# Nanobody recognition of an acyl carrier protein

The nanobody covers a patch of its target built from two helices and the loop between them. Leucines and a methionine form a greasy strip along one helix. Serines and a glutamate lie further along that helix, and the loop brings a second glutamate, a valine and a phenylalanine. The target is the acyl carrier protein of a Gemmatimonadales bacterium, a member of the family that carries growing acyl chains during fatty acid synthesis. Everything below, structures and rankings alike, was computed; no binding has been measured.

Target sequence: MGDESRISSRVRQLLAQVLDVPPDSIGPGFSADSTGGWTSLNHLMLVSQLESEFEVVFSNQEIGELTSFTAIIEALGRRLDAGT

Starting nanobody: DVQLVESGGGVVQPGGSLRLSCVASGYTSSIFYIGWYRQAPGKEREKVAHINSGGKTYYADSAKGRFTISRDESKNTVYLQMNSLRPEDTAAYYCRALNIDTVLAYWGQGTLVTVSS

Predicted structure:
Amino acid sequence: MGDESRISSRVRQLLAQVLDVPPDSIGPGFSADSTGGWTSLNHLMLVSQLESEFEVVFSNQEIGELTSFTAIIEALGRRLDAGT
Amino acid sequence: DVQLVESGGGVVQPGGSLRLSCVASGYTSSIFYIGWYRQAPGKEREKVAHINSGGKTYYADSAKGRFTISRDESKNTVYLQMNSLRPEDTAAYYCRALNIDTVLAYWGQGTLVTVSS
């Protein structure tokens, strides 16, 4: 619905900004395996921006799992549902 | 391993100030950023501020205009200057480092800040 569309839109924007790729290239299959620019530096930059944008604090297990567009949306869904 | 040690917590009256310190030791050359977080009793831990390796800062809305994060010349110590403290700032304050080589977060033990009403 609208809230998932808002979350997906903001995640796509952050990924595009951090990884320097077109937002249109980011779909359900977009992942660290499918793109060349997902370095450790960019990964931690992404984690930091997601935490600031969505007001969450990821565990080390979650940091290791935030490796695709869908994984990020799922992790945020769990956090935001648990928090409210 | 990266070790982080916080200090500078204490009890202050509303409107008071405190300066927190976070000293990093161990394998510190790969620290991407250091941030301050806090956790009030019964609440989840939340970010307060961070400073990255390039010196760029971030502040949560609750901290803007009152708190200042800074790094000394050695880059092994990060400070949080907290001014105009309010009772709702009462929490355990933790520093956290993100290490680019391990791709892990490291936490300090925390320092308690109490703002008496």
């Amino acid at each position: 619905m609208g809230d998932e569309s808002r979350i997906s839109s903001r995640v796509r924007q952050l990924l595009a900004q951090v990884l320097d790729v077109p937002p249109d290239s980011i779909g359900p299959g977009f992942s660290a395996d499918s793109t060349g620019g997902w370095t450790s530096l960019n990964h931690l930059m992404l984690v930091s921006q997601l935490e600031s944008e969505f007001e969450v604090v990821f565990s080390n297990q979650e940091i290791g799992e935030l490796t695709s567009f869908t994984a990020i949306i799922e992790a945020l869904g769990r956090r935001l549902d648990a928090g409210t | 391993d990266v070790q982080l040690v916080e200090s500078g917590g204490g009890v202050v009256q509303p409107g008071g100030s405190l300066r927190l310190s976070c000293v990093a030791s161990g394998y510190t050359s790969s620290i991407f950023y250091i941030g301050w977080y806090r956790q009030a009793p019964g609440k989840e831990r939340e970010k307060v501020a961070h400073i990255n390796s390039g010196g760029k800062t971030y502040y949560a809305d609750s901290a803007k205009g009152r708190f200042t994060i800074s790094r000394d010349e050695s880059k092994n110590t990060v400070y949080l200057q907290m001014n105009s403290l309010r009772p709702e700032d009462t929490a355990a304050y933790y520093c956290r480092a993100l290490n680019i080589d391990t791709v892990l977060a490291y936490w300090g033990q925390g320092t308690l800040v109490t703002v008496s009403s």

Residues are numbered sequentially along each chain, not by an antibody scheme. In the starting model, binder F32 (CDR1) packed on target L41, L44 and M45, with binder L98 (CDR3) also against L44. Binder R96 (CDR3) formed a salt bridge with target E51 and a hydrogen bond to the backbone of F58. Framework residues Y37 and W107 packed on target V57. Each trial below is compared with the parent, meaning the best design so far.

## CDR2 and the far end of CDR3

Trial 1 combined Y58T (CDR2) with A105L (CDR3) and ranked far worse, so the parent stayed. Y58 had packed on target S52, while the backbone of A105 had hydrogen-bonded N60. With both swaps in place, the model gave neither residue a dependable position. Threonine is much smaller than tyrosine and probably offered S52 less to pack against, but the two swaps cannot be separated.

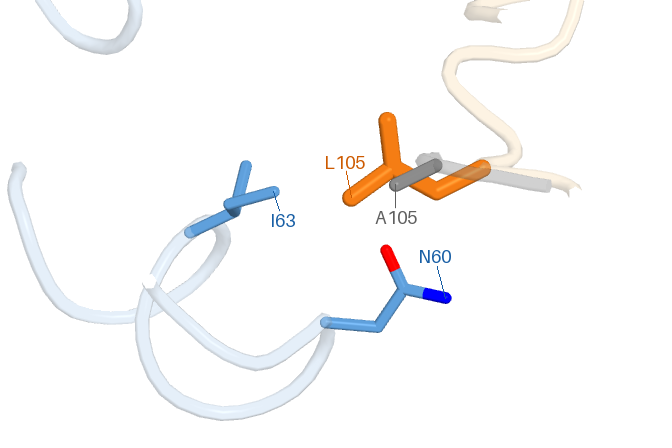
Close-up of A105L laid onto the earlier design's pose, with the old side chain gray, the new one orange, and target N60 and I63 blue. Each close-up shows one of several predicted models, with close polar atoms joined by dashes; only those that persist from model to model count as bonds in the text.

Trial 2 brought Y58W together with L104I (CDR3). It ranked worse, and the parent was kept. Before the swaps, Y58 packed on target S52 and L104 on N60; afterwards neither new side chain could be placed reliably. Tryptophan keeps an aromatic ring but is bulkier than tyrosine, which may have made it a poorer fit beside S52.

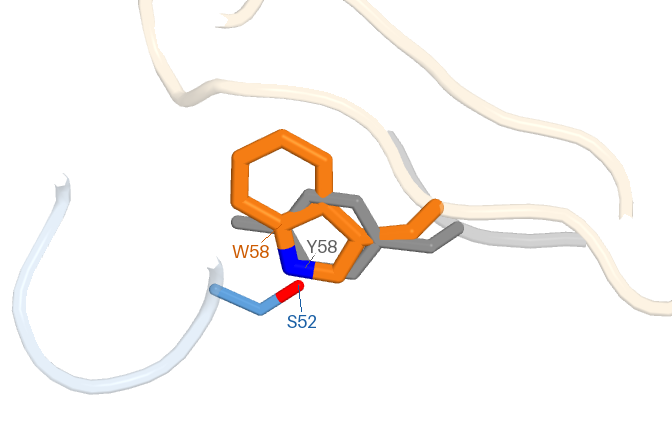
Close-up of Y58W, with target S52 drawn.

## CDR1 and the body of CDR3

Trial 3 joined Y33D (CDR1) to R96L (CDR3) and ranked far worse; the parent was unchanged. Y33 had packed on target S48, and R96 had held E51 through its salt bridge and F58 through a hydrogen bond to the backbone. The model no longer settled on a position for either residue. A likely contributor is that leucine has no charge to pair with E51.

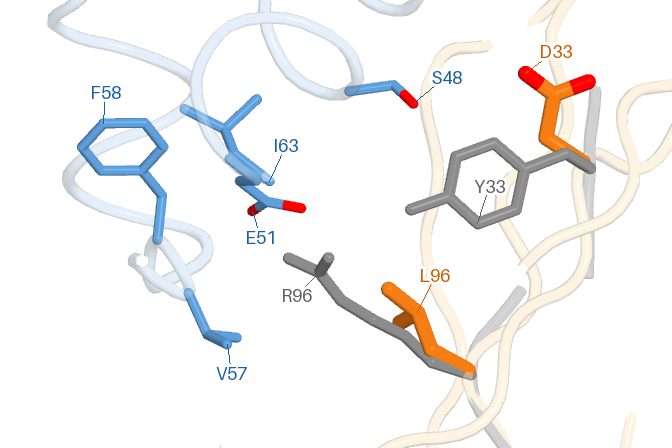
Close-up of R96L and Y33D laid onto the earlier design's pose, with target S48, E51, V57, F58 and I63 drawn.

Trial 4, N99S plus L104Q, both in CDR3, ranked better and became the new parent. Residue 99 made only marginal contact with target L44 before and after. Residue 104 packed on N60 both as leucine and as glutamine. The listed contacts therefore don't explain the gain, and it can't be assigned to either swap.

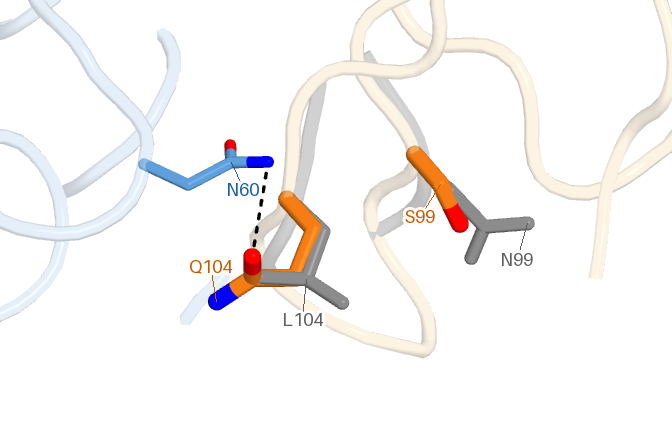
Close-up of L104Q and N99S, with target N60 drawn.

Trial 5 tested Y33R with Q104L and ranked worse, leaving the parent in place. In that parent, Y33 packed on target S48 and hydrogen-bonded E51. R33 still packed on S48 and hydrogen-bonded it, but the bond to E51 was gone. L104 kept its packing on N60, and binder I100 newly packed on L44. With contacts both lost and gained, the cause of the drop is unclear.

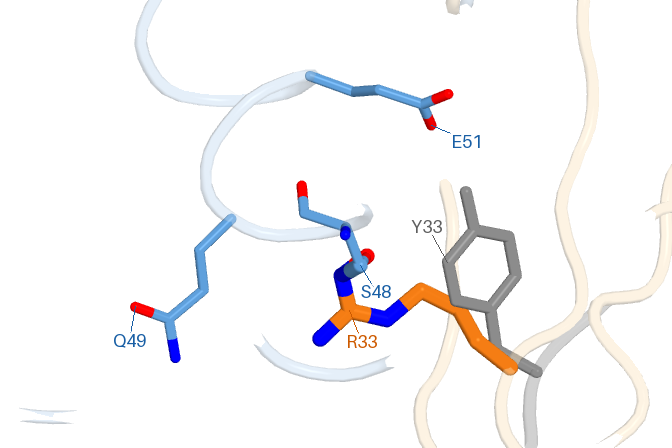
Close-up of Y33R, with target S48, Q49 and E51 drawn.

Trial 6 put Y33L alongside R96F; it ranked far worse and was not carried forward. The parent's Y33 contacts with S48 and E51, and R96's with E51 and F58, gave way to two side chains without a trustworthy placement. Phenylalanine is large but uncharged, so it could not replace the salt bridge to E51, a plausible part of the loss.

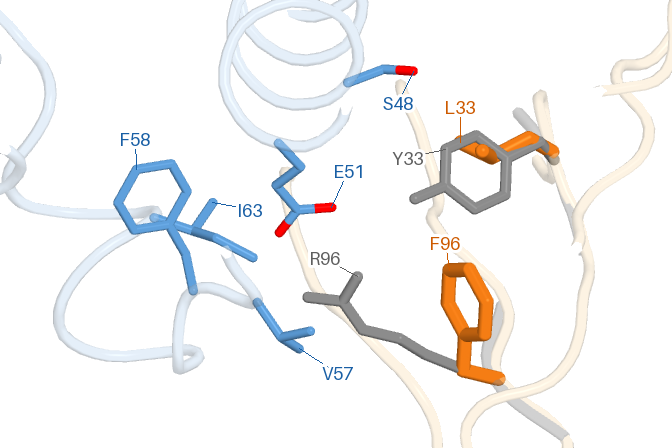
Close-up of R96F and Y33L laid onto the earlier design's pose, with target S48, E51, V57, F58 and I63 drawn.

Trial 7 shortened two CDR3 side chains, L98V and Q104A, and ranked worse, so the parent remained. V98 still packed on target L44, but A104 hardly reached N60, where Q104 had packed. Elsewhere, binder K47 gained a salt bridge with E51, Y58 a hydrogen bond to the backbone of S52, and I100 packing on L44. Smaller side chains cover less surface, which may have outweighed those gains.

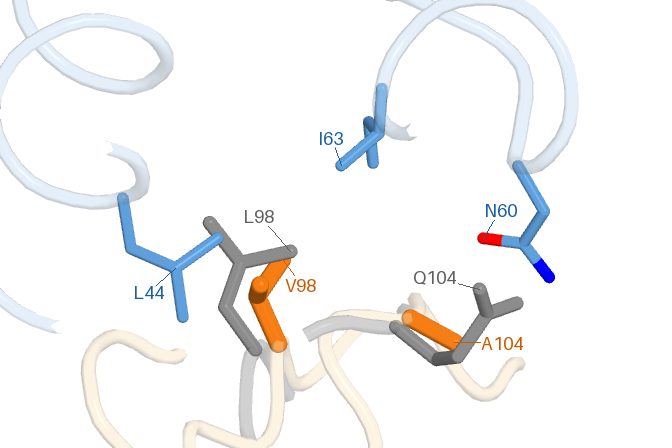
Close-up of L98V and Q104A, with target L44, N60 and I63 drawn.

Trial 8 paired Y33G with S99V; it ranked better and replaced the parent. G33 had no lasting contact with the target, giving up tyrosine's packing on S48 and hydrogen bond to E51. V99, like S99, only grazed L44. K47 gained a salt bridge with E51, and I100 packed on L44, but the same two gains accompanied a worse ranking in trial 7. The contacts leave this improvement unexplained, and credit cannot be divided between the swaps.

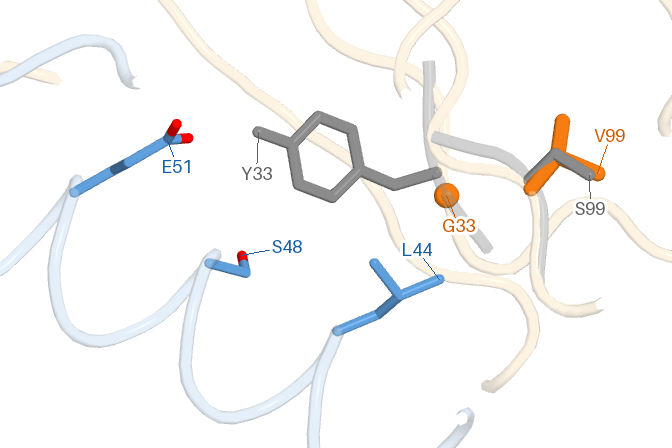
Close-up of Y33G and S99V, with target L44, S48 and E51 drawn.

## Both flanks and the E51 contact

Trial 9, S53N (CDR2) plus A105S (CDR3), ranked about level with the parent, which was retained. Position 53 had no stable target contact with either residue. At 105, the backbone hydrogen bond to target N60 survived, and serine added another hydrogen bond to N60. Serine is still small, which probably let that backbone bond persist, though the extra bond brought no visible benefit.

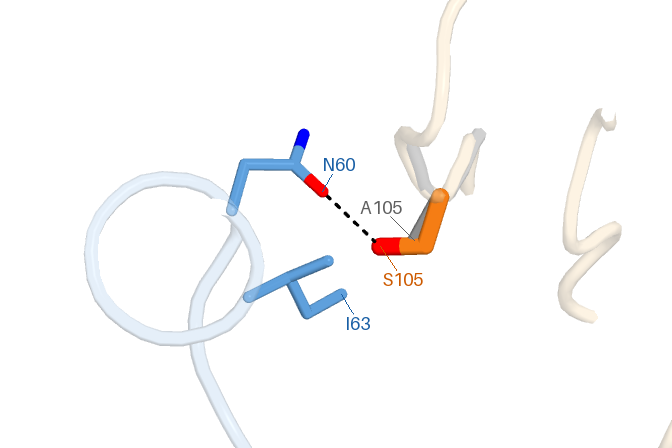
Close-up of A105S, with target N60 and I63 drawn.

Trial 10 combined Y58T and R96K, and ranked far worse; the parent stayed. Y58 had packed on target S52 and hydrogen-bonded its backbone, while R96 had held E51 and the backbone of F58. Neither replacement was placed with confidence. Lysine keeps the positive charge but has fewer hydrogen-bonding groups than arginine, so charge alone may not be enough here.

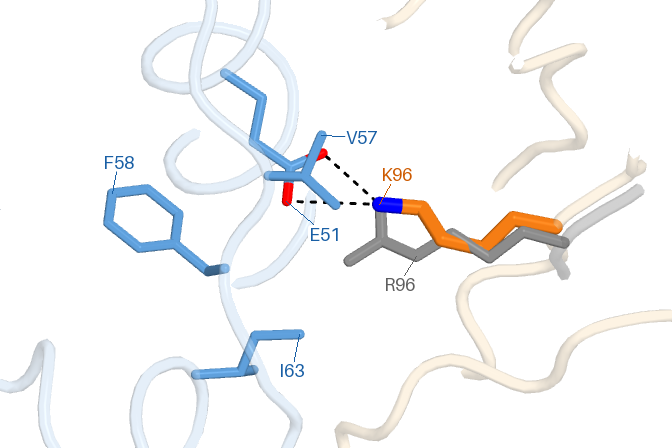
Close-up of R96K, with target E51, V57, F58 and I63 drawn.

Trial 11 introduced S29F and G33E, both in CDR1. It ranked better and became the new parent. E33 hydrogen-bonded target S48, while F29, like S29, had no persistent target contact. R96 lost its hydrogen bond to the backbone of F58, and I100 its packing on L44. Glutamate's polar side chain gives S48 a partner that glycine cannot, which may have helped, but S29F came with it and its share is unknown.

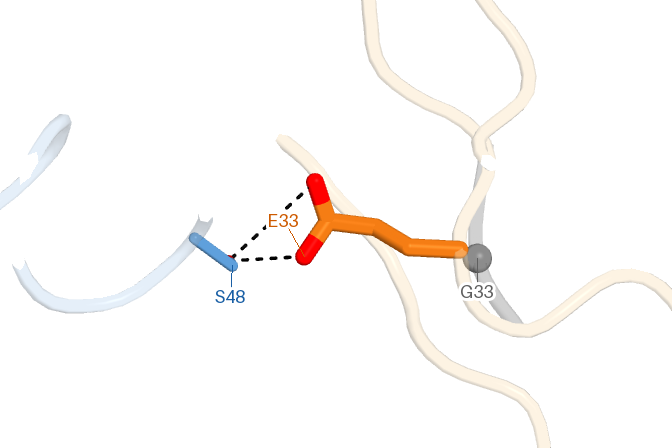
Close-up of G33E, with target S48 drawn.

Trial 12 matched Y58L with R96I and ranked far worse, so it was dropped. The binder settled in a different pose. L58 packed on target E51 and E55 instead of S52, and I96 kept no stable contact where R96 had bridged E51. Uncharged isoleucine cannot answer E51's charge, a probable factor in the loss.

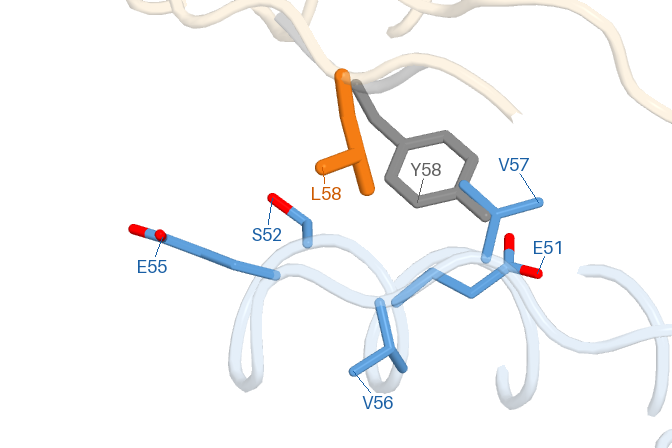
Close-up of Y58L, the old binder laid onto the new pose, with target E51, S52, E55, V56 and V57 drawn.

Trial 13 changed CDR1 neighbors, F32I and E33A; it ranked far worse, and the parent held. I32 still packed on target L44 and M45 but lost L41. A33 made only slight contact with S48, without E33's hydrogen bond. Binder H50 gained a hydrogen bond to S48, R96 regained its bond to the backbone of F58, and L98 packed on S48, while V103 lost H43. Isoleucine is smaller than phenylalanine and lacks its ring, so it may have covered the greasy strip less well.

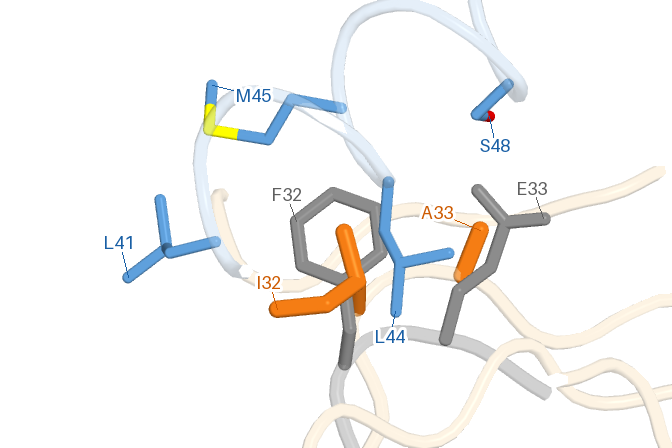
Close-up of F32I and E33A, with target L41, L44, M45 and S48 drawn.

## CDR3 against E51, L44 and N60

Trial 14 set R96K beside L98Q and ranked far worse, leaving the parent as it was. The salt bridge from R96 to target E51 and the packing of L98 on L44 were replaced by two side chains of uncertain position. Polar glutamine is a poor match for greasy L44, which may have added to the cost of losing arginine.

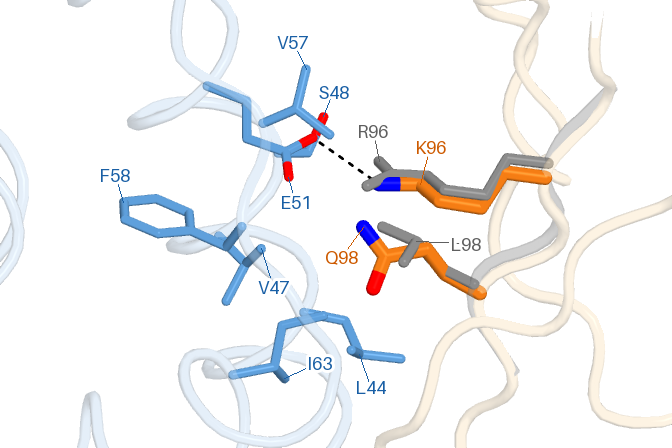
Close-up of L98Q and R96K, with target L44, V47, S48, E51, V57, F58 and I63 drawn.

Trial 15 carried E33R and Q104L, and ranked far worse; the parent was kept. R33 hydrogen-bonded and packed on target S48 and formed a salt bridge with E51. L104 still packed on N60, R96 regained the backbone of F58, and I100 packed on L44. Y58, however, no longer packed on S52. That loss may matter, but the contacts as a whole do not account for so large a drop.

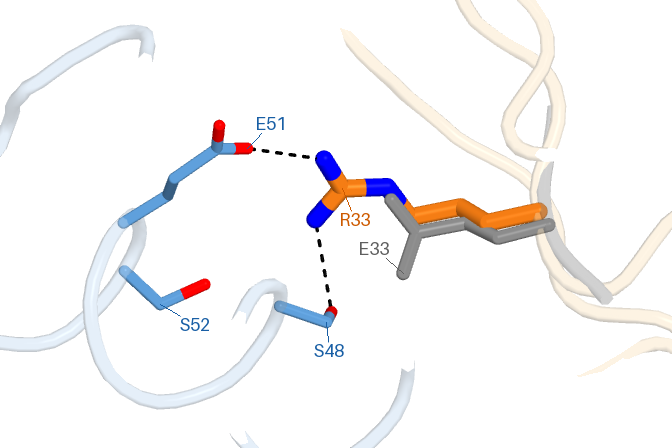
Close-up of E33R, with target S48, E51 and S52 drawn.

Trial 16 tried V99S with Q104L and ranked about the same, so the parent stayed. S99 remained at the margin of target L44, and L104 packed on N60 as Q104 had. The unchanged contacts fit the flat result, although two small opposing effects could also hide in it.

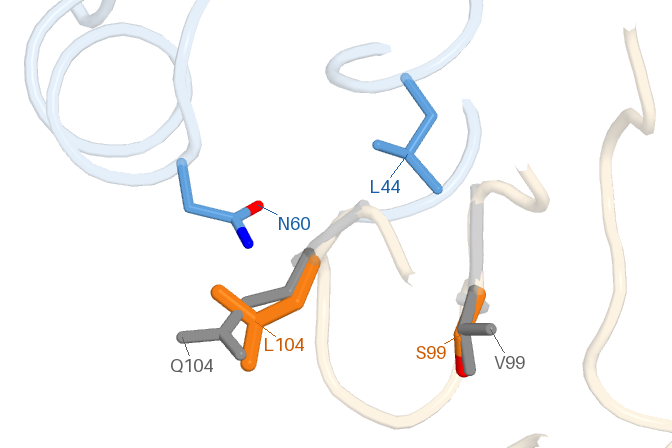
Close-up of Q104L and V99S, with target L44 and N60 drawn.

The overall best was therefore the design from trial 11, which differs from the start by S29F, Y33E, N99V and L104Q. It is predicted to rank far better than the starting nanobody.

Best design: DVQLVESGGGVVQPGGSLRLSCVASGYTFSIFEIGWYRQAPGKEREKVAHINSGGKTYYADSAKGRFTISRDESKNTVYLQMNSLRPEDTAAYYCRALVIDTVQAYWGQGTLVTVSS

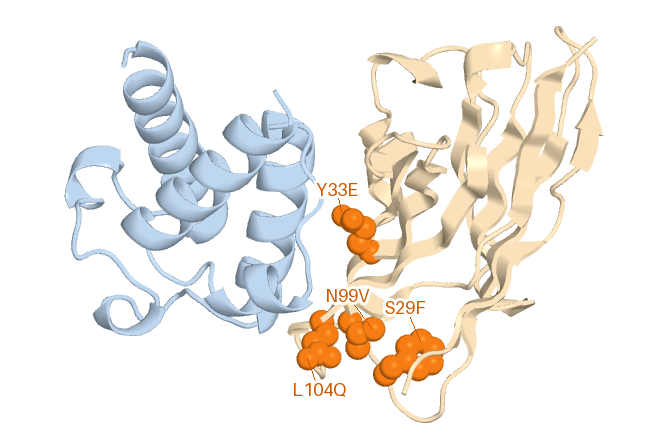
The whole final complex, with the target pale blue, the binder pale orange, and the side chains that differ from the start shown as orange spheres.

## What this target wants from a binder

The predictions favor arginine at binder position 96, opposite target E51. Leucine, phenylalanine, isoleucine and lysine all ranked far worse there, though each arrived with a second swap. Against the greasy strip, they favor phenylalanine at 32 and leucine at 98, which pack around L44; isoleucine at 32, and valine or glutamine at 98, appeared only in losing pairs. Tyrosine at 58 suits S52 better than threonine, tryptophan or leucine did in their pairs.

Position 33 is subtler. Glutamate, which hydrogen-bonds S48, belongs to the best design, while arginine lost twice despite bonding the same serine. Beside N60, residue 105 should stay small: serine was tolerated, whereas leucine came in a pair that ranked far worse. Glutamine and leucine both look workable at 104, and serine and valine at 99.

Framework Y37 and W107, which pack on V57, were never varied, so their value is untested. Binder D61 sits near target E55 with the same negative charge, a possible weak spot. The main things to avoid are losing arginine at 96, putting a polar side chain against L44, and trusting a longer list of contacts to mean a better design.